FlgC is a rod protein of the bacterial flagellar basal body. The version targeted here comes from Alphaproteobacteria, and the sequence may cover only one domain.

The target sequence is: MSGPIPDVTTIIGSGLLAERERMGLIASNIANADSVTVPGAQPYRAREPVFAAEPALNGSAADRVVVAGVVESAAPPKMTYDPGNPRADARGYVQGSNVDPAQQMTDLISATQNYAADIAVLDQSNKLDQAMLRSFIA

The site is a long, largely helical surface, with much of it formed by target residues 16–30 and 101–136. The starting binder lays two helices, joined by a loop, along it.

The starting binder is: SKMSENFKKAREFLLKEQKEIQELQEKLVEVFEEDEEGDGEISDEAIDIAKELLQRVDKTFWKFIEILQE

Computed backbone of the complex, before any changes:
């Protein structure tokens, strides 16, 4: 998901926006990690961003990083034996998500480290190019 | 100019908030490493910190955008 105003990515750097979008997917995965599949429905599957580089807008600035799409993990959903559960199948199994919470924590740590690096780049860019700042509002 | 002043304010806000985000991240790393050394189960504490961290980043990002547009 891109930001609410297209010109913002020119000023704040696409990396910061992309990591914020990545963290949105991590949040969704964590929120749904313990979901139980309703009979006849599809289980929740972990979602991961696909990053792409796009050329920087009219300048010598580095390429933009964007979230180009979202893919679902192919890992099998968790199956828990719970025959008393109203959502259990004929064998007595309840189907959960395929979210791996440890992987989500690792990804979150990585994403916040990248987010911090992007903020540092933004700080340096502001000090170097007043013309870039003007393009945001004009 | 107004635009230059808004960017300065937004950048200062981001830098201040990043210190808080870093503290949460460091706490998450500590708890997550303890969980991995134990039984390998992700604790409720680690999940709570992760949720707080994610909420803080999201709120910080939208406030940053708001300041830029004042």
């Amino acid at each position: 998901m891109s930001g609410p105003i297209p010109d913002v990515t020119t000023i704040i750097g696409s990396g910061l926006l992309a990591e914020r979008e990545r963290m949105g997917l991590i949040a969704s995965n964590i929120a749904n990690a313990d979901s139980v599949t309703v009979p006849g429905a599809q289980p929740y599957r972990a979602r991961e961003p696909v990053f792409a580089a796009e050329p920087a807008l009219n300048g010598s600035a580095a390429d933009r990083v964007v979230v180009a799409g979202v893919v679902e993990s192919a890992a099998p959903p968790k199956m828990t034996y719970d025959p008393g559960n109203p959502r259990a199948d004929a064998r007595g199994y309840v189907q959960g998500s395929n979210v791996d919470p440890a992987q989500q924590m690792t990804d979150l740590i990585s994403a916040t480290q990248n987010y911090a690096a992007d903020i540092a780049v933004l700080d340096q860019s502001n000090k170097l190019d007043q013309a870039m700042l003007r393009s945001f509002i004009a | 100019s107004k635009m230059s002043e808004n960017f300065k304010k937004a950048r200062e806000f981001l830098l201040k908030e990043q210190k808080e985000i870093q503290e949460l991240q460091e706490k998450l790393v500590e708890v997550f490493e303890e969980d991995e050394e134990g039984d390998g189960e992700i604790s409720d504490e680690a999940i709570d910190i992760a949720k707080e961290l994610l909420q803080r980043v999201d709120k910080t990002f939208w406030k940053f955008i708001e300041i830029l547009q004042e």

The structures and effects described here come from a structural model, so they are plausible predictions that no experiment has checked. Each design is built on the best one so far, called the reference, and compared with it.

## Along the second helix

Does A46T/L54I/F61H give the target a stronger partner than the starting binder? Binder A46 only grazes target M105, L54 rests on target M23, A27 and L108, and F61 meets target I12, L17 and R20.

Yes, the prediction is a stronger partner, and it becomes the reference. T46 settles against M105, I54 keeps the leucine's neighbors, and H61 gives up I12. The first helix also gains contacts, including a hydrogen bond from binder Q18 to the backbone of target A116. The fit may be closer overall, but no single substitution can take the credit.

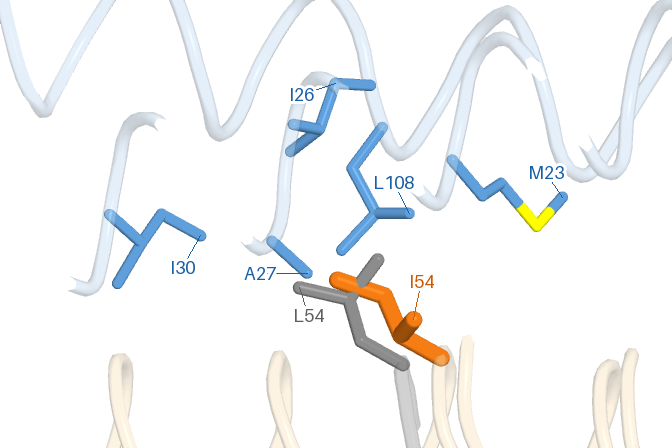
L54I beside target M23, A27 and L108, with the old side chain gray, the new one orange and target residues blue. These views use one predicted model apiece and draw its polar contacts as dashes; the text follows the consensus of the predictions, so the two can differ.

## Position 50

Should we expect A50L, at an alanine touching target M105, to leave binding intact or change it?

It changes predicted binding for the worse. The leucine meets target A27 and I30 instead, the binder shifts, and binder Q18 and Q25 lose their hydrogen bonds to the target backbone. There is probably too little room here for leucine.

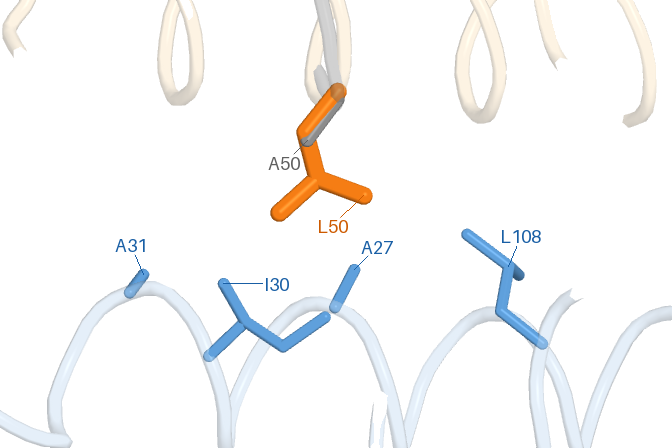
A50L near target A27 and I30, with the old binder laid onto the new pose.

## Position 32

Would F32M help the binder engage the target? The phenylalanine lies against target A102 and M105.

No, predicted engagement seems unaffected, and the reference stays. Methionine keeps M105 and trades A102 for target I109, while binder Q25 loses its hydrogen bond. A flexible hydrophobic chain apparently serves about as well as the ring.

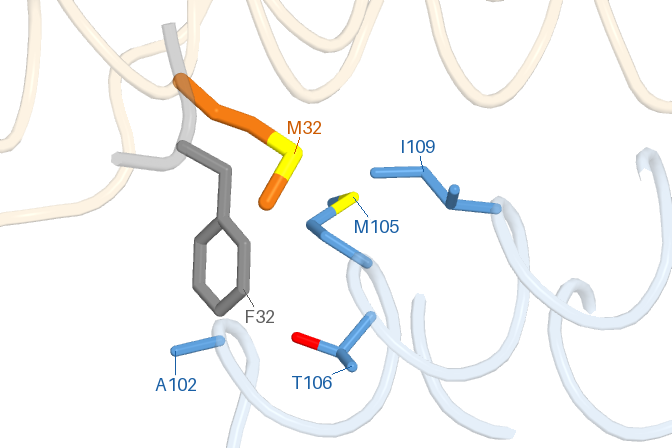
F32M among target A102, M105 and I109.

## Positions 14, 25 and 65

Does L14I/Q25P/I65N make the binder less effective? Binder L14 touches target I119, Q25 lies against target T112 and hydrogen-bonds to the backbone of I109, and I65 has no steady partner.

Yes, it is predicted to be far less effective. I14 still meets I119 and N65 finds no lasting contact, but P25 loses the hydrogen bond, as does binder Q18. Proline disrupts helices, making it the likeliest culprit, though it isn't tested alone.

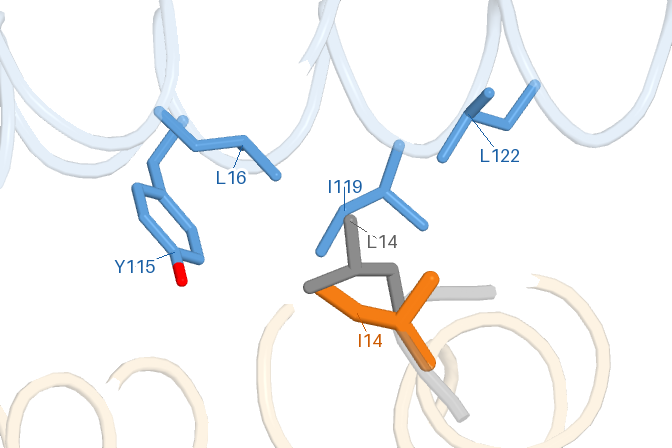
L14I near target Y115, I119 and L122, with the old binder laid onto the new pose.

## The connecting loop

Binder I42 sits in the loop, against target P101 and A102. Does I42V make a stronger partner?

Yes, the modelled binding is stronger, and this is the new reference. Valine keeps those neighbors and adds target M105. Being one carbon smaller may let it nestle closer to this hydrophobic patch.

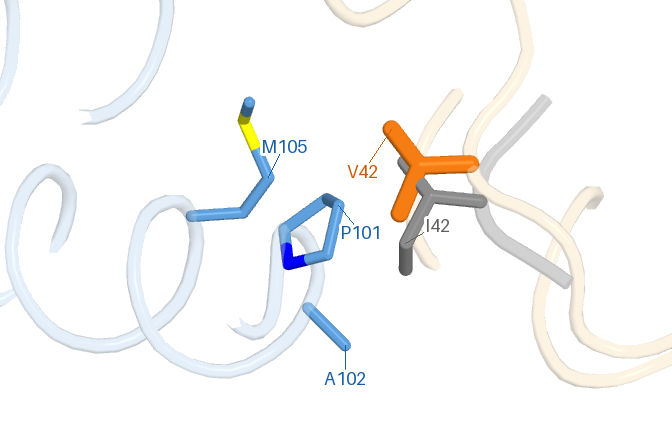
I42V beside target P101, A102 and M105.

## The N-terminus

Will S1N, at a serine with no steady target contact, alter binding?

Predicted binding stays intact, and the reference is unchanged. Asparagine finds no lasting partner either, as expected for a polar swap at a free end.

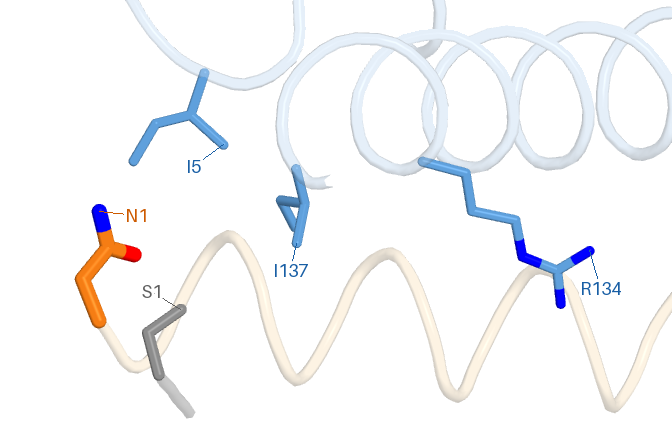
S1N with target I5, R134 and I137.

## Position 25

Would Q25D help engagement? The glutamine rests on target T112 and hydrogen-bonds to the backbone of target I109.

No, it should hinder engagement severely. Aspartate still touches T112, but it is shorter and cannot donate a hydrogen bond to a backbone carbonyl. F32M lost that same bond at no clear cost, so pressing a negative charge against an uncharged surface is probably part of the penalty.

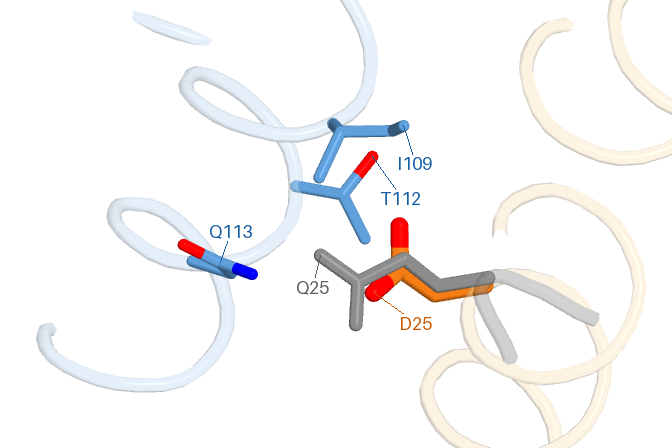
Q25D beside target I109, T112 and Q113.

## Position 14

Does L14M, replacing the leucine against target I119, weaken the binder?

No, it is predicted to be equally effective, so the reference stays. Methionine keeps I119 and reaches target Y115 and L122 as well. Touching more residues need not mean a better fit, and its flexibility may offset any gain.

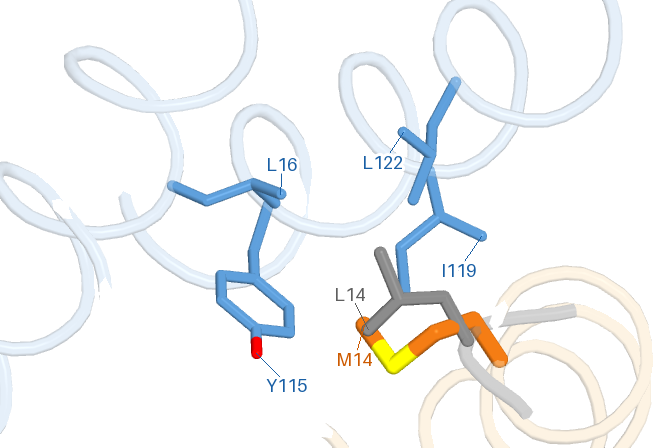
L14M among target Y115, I119 and L122.

## Positions 22 and 60

Binder Q22 lies against target A116, while T60 just brushes target Y115. Does Q22L/T60F give the target a stronger partner?

No, a far weaker one is predicted. L22 hardly reaches A116, F60 has no steady partner, and binder I21 loses target Y115. The added hydrophobic surface seems to find nothing to cover, though the blame can't be divided between the substitutions.

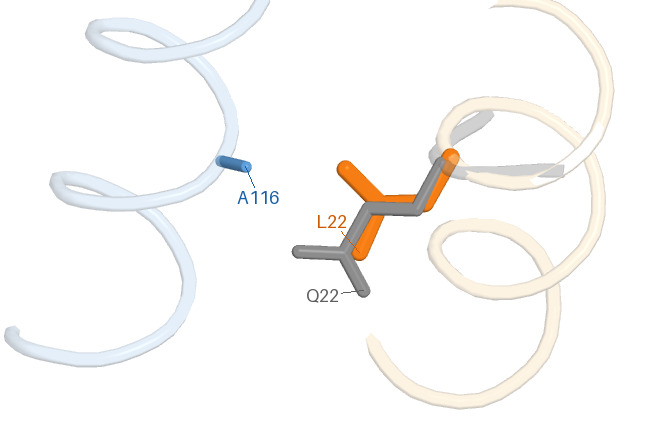
Q22L beside target A116.

## Positions 11, 51 and 57

Should R11P/K51V/V57A preserve binding or change it? Binder R11 contacts target L122, D123 and N126, with a hydrogen bond to the D123 backbone. K51 grazes target I30, and V57 meets target M23 and Y115.

Predicted binding changes greatly for the worse. P11 retains only N126, A57 retains only M23, and V51 still just skims I30. A proline in the first helix and thinner packing from the second could both contribute.

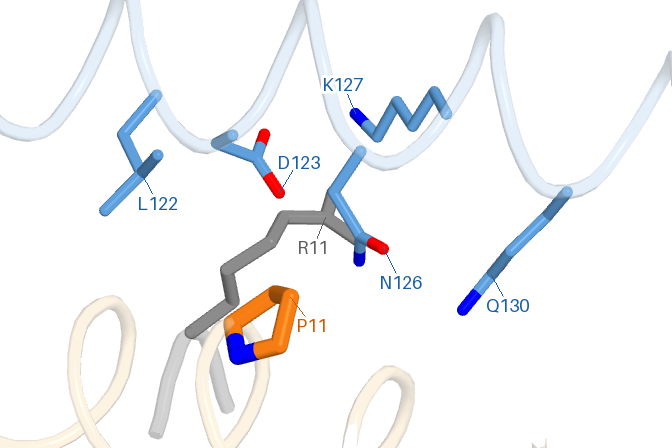
R11P near target L122, D123 and N126.

## Positions 18, 22 and 54

Would Q18Y/Q22L/I54A help the binder engage? Binder Q18 touches target A116 and I119 and hydrogen-bonds to the A116 backbone. Q22 also meets A116, and I54 lies against target M23, A27 and L108.

No, it should hinder engagement badly. The model cannot place this binder reliably, so there are no new contacts to interpret. Tyrosine may crowd A116 while alanine leaves a hollow, but Q22L was also part of the earlier large loss with T60F.

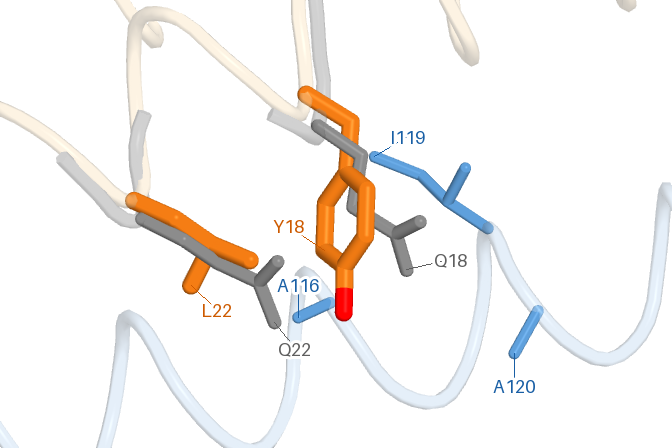
Q18Y and Q22L with target A116, I119 and A120.

## Position 54

Does I54M, at the isoleucine facing target M23, A27 and L108, make the binder less effective?

Yes, the prediction is less effective binding. Methionine keeps A27 and L108 but exchanges M23 for target I26. This spot seems to prefer a compact, branched side chain to a long, flexible one.

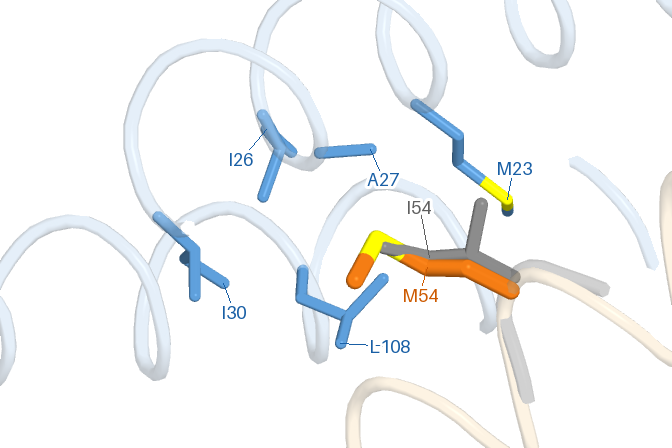
I54M among target M23, I26, A27 and L108.

## Positions 14 and 68

Binder L14 touches target I119, and L68 touches target T9. Is L14Y/L68Y a stronger partner than the reference?

No, it is predicted to be much weaker. Y14 keeps I119 and hydrogen-bonds to target Y115, but Y68 has no steady contact. Binder Q18 loses its hydrogen bond, and I21 and Q22 lose their partners. The ring at 14 may push the first helix out of place, although either tyrosine could be responsible.

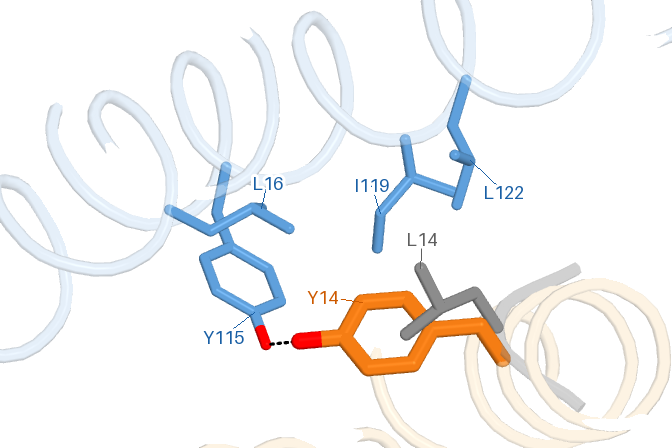
L14Y near target Y115, I119 and L122.

## Position 21

Should we expect I21G, at the isoleucine against target Y115, to leave binding as it is?

No, predicted binding gets worse. Glycine has no side chain to reach Y115, and binder Q18 and Q22 lose their hydrogen bond and packing, respectively, at target A116. Glycine also favors helices poorly, so it may loosen this whole stretch.

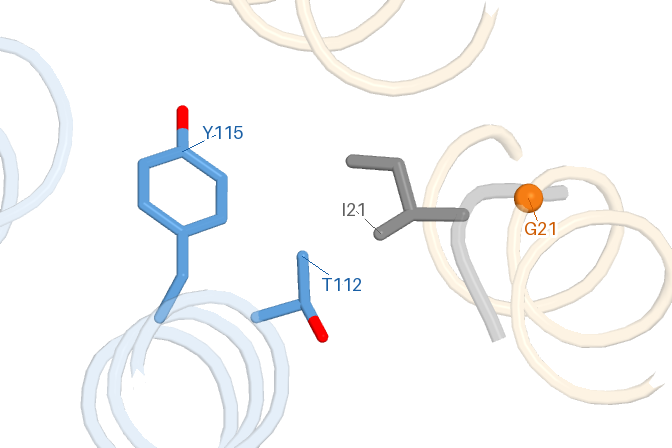
I21G beside target T112 and Y115.

## Positions 18 and 62

Would Q18N/W62D help engagement? Binder Q18 contacts target A116 and I119, hydrogen-bonding to the A116 backbone, while W62 has no steady partner.

Yes, it should help, and this design becomes the reference. N18 keeps the glutamine's interactions, and D62 forms a salt bridge with target R20. Binder H61 gains target L16 and a hydrogen bond to target Y115, though binder I21 loses Y115. Swapping an idle tryptophan for a complementary charge is an appealing explanation, but the shorter amide may matter too.

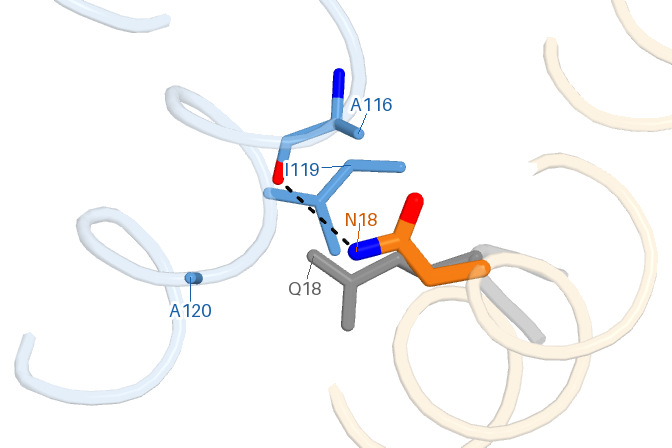
Q18N beside target A116, I119 and A120.

## Positions 14 and 29

Does L14M/V29F make the binder less effective? Binder L14 meets target I119, and V29 meets target I109.

No, predicted binding is about equal, and the reference holds. M14 adds target Y115, and F29 stays on I109. Position 29 apparently has room for a ring but gains little from it.

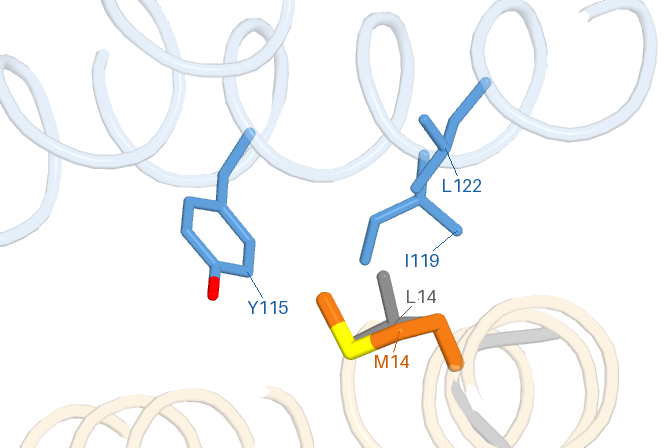
L14M among target Y115, I119 and L122.

## Positions 15 and 68

Binder L15 lies against target D123, and L68 now rests on target L133 and F136. Does L15F/L68V make a stronger partner?

No, the model predicts an equivalent one, and the reference stays. F15 moves to target I119, while V68 keeps L133 and trades F136 for target L128. One hydrophobic contact seems to stand in for another.

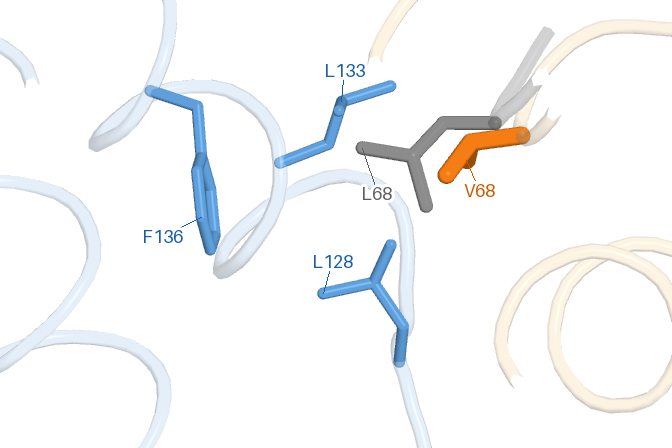
L68V near target L128, L133 and F136.

## Positions 15, 65 and 68

Will L15H/I65L/L68W change binding? Binder L15 touches target D123, I65 touches target F136 and I137, and L68 touches target L133 and F136.

Predicted binding remains intact, and the reference is kept. H15 meets target I119 and A120 and hydrogen-bonds to the I119 backbone. L65 keeps only I137, and W68 keeps the leucine's partners. This end of the interface appears to accept varied shapes.

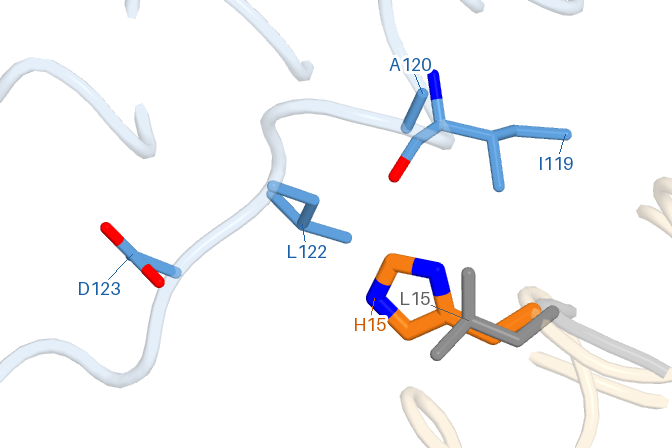
L15H beside target I119, A120 and D123.

## Positions 14, 47 and 53

Would L14Y/I47V/L53Q help the binder engage? Binder L14 meets target I119, I47 skims target I30 and M105, and L53 rests on target L108 and T112.

No, it should hinder engagement. Y14 hydrogen-bonds to target Y115 and adds packing there and at target L122, while V47 changes little. Q53 gives up its packing for a hydrogen bond to T112, and binder N18 and H61 lose their hydrogen bonds. Tyrosine may be competing with H61 for Y115, and glutamine is probably a poor neighbor for L108, but the effects can't be separated.

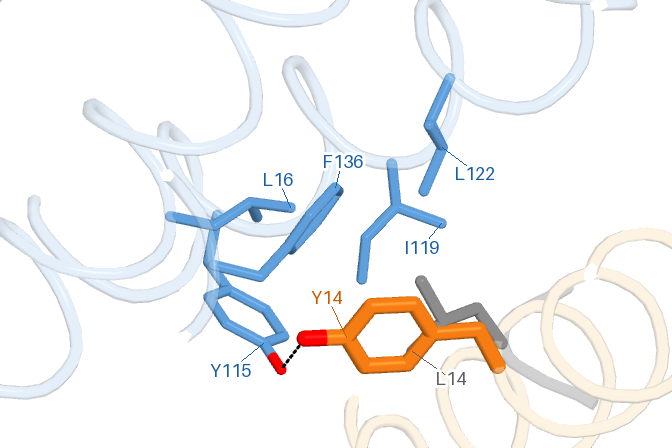
L14Y among target L16, Y115, I119 and L122.

## What the target wants

The best design overall carries Q18N/I42V/A46T/L54I/F61H/W62D. It is predicted to bind far better than the starting binder, with a confidently modelled interface.

Its sequence is: SKMSENFKKAREFLLKENKEIQELQEKLVEVFEEDEEGDGEVSDETIDIAKELIQRVDKTHDKFIEILQE

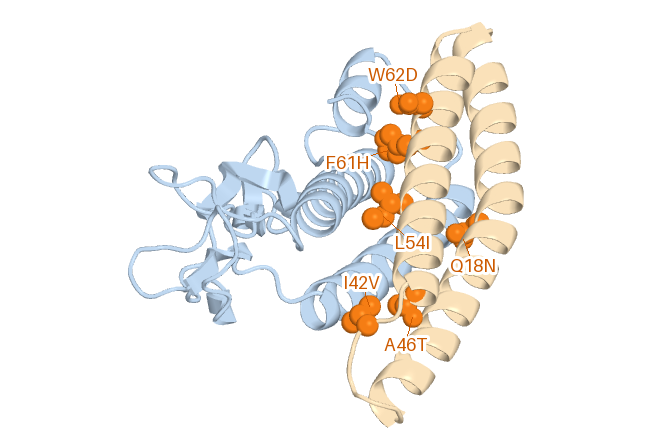
The final complex, with the target pale blue, the binder pale orange and side chains that differ from the start as orange spheres.

The predictions favor closely fitted hydrophobic packing. Binder L28, V29, F32, V42, T46, A50, L53, I54 and V57 cover the surface around target M23, A27, M105, L108 and I109. Within that group, they favor valine at 42, a small residue at 50 and a branched one at 54. Binder F7 and L14 extend the packing toward target I119 and L122, and F64, I65 and L68 gather around target F136.

The favored polar residues have specific partners. Neutral amides at binder 18 and 25 hydrogen-bond to the target backbone, H61 pairs with target Y115, and D58 and D62 complement target R20. Of these, the direct evidence is strongest for Q25, since N18, H61 and D62 arrived alongside other substitutions.

Binder positions 1, 15, 29, 32 and 65 tolerate some change, as does 68 with valine or tryptophan. The predictions argue against aspartate at 25, leucine at 50, methionine at 54 and glycine at 21. Prolines in the first helix, tyrosine at 14 and leucine at 22 also look best avoided, though they appear only in combinations.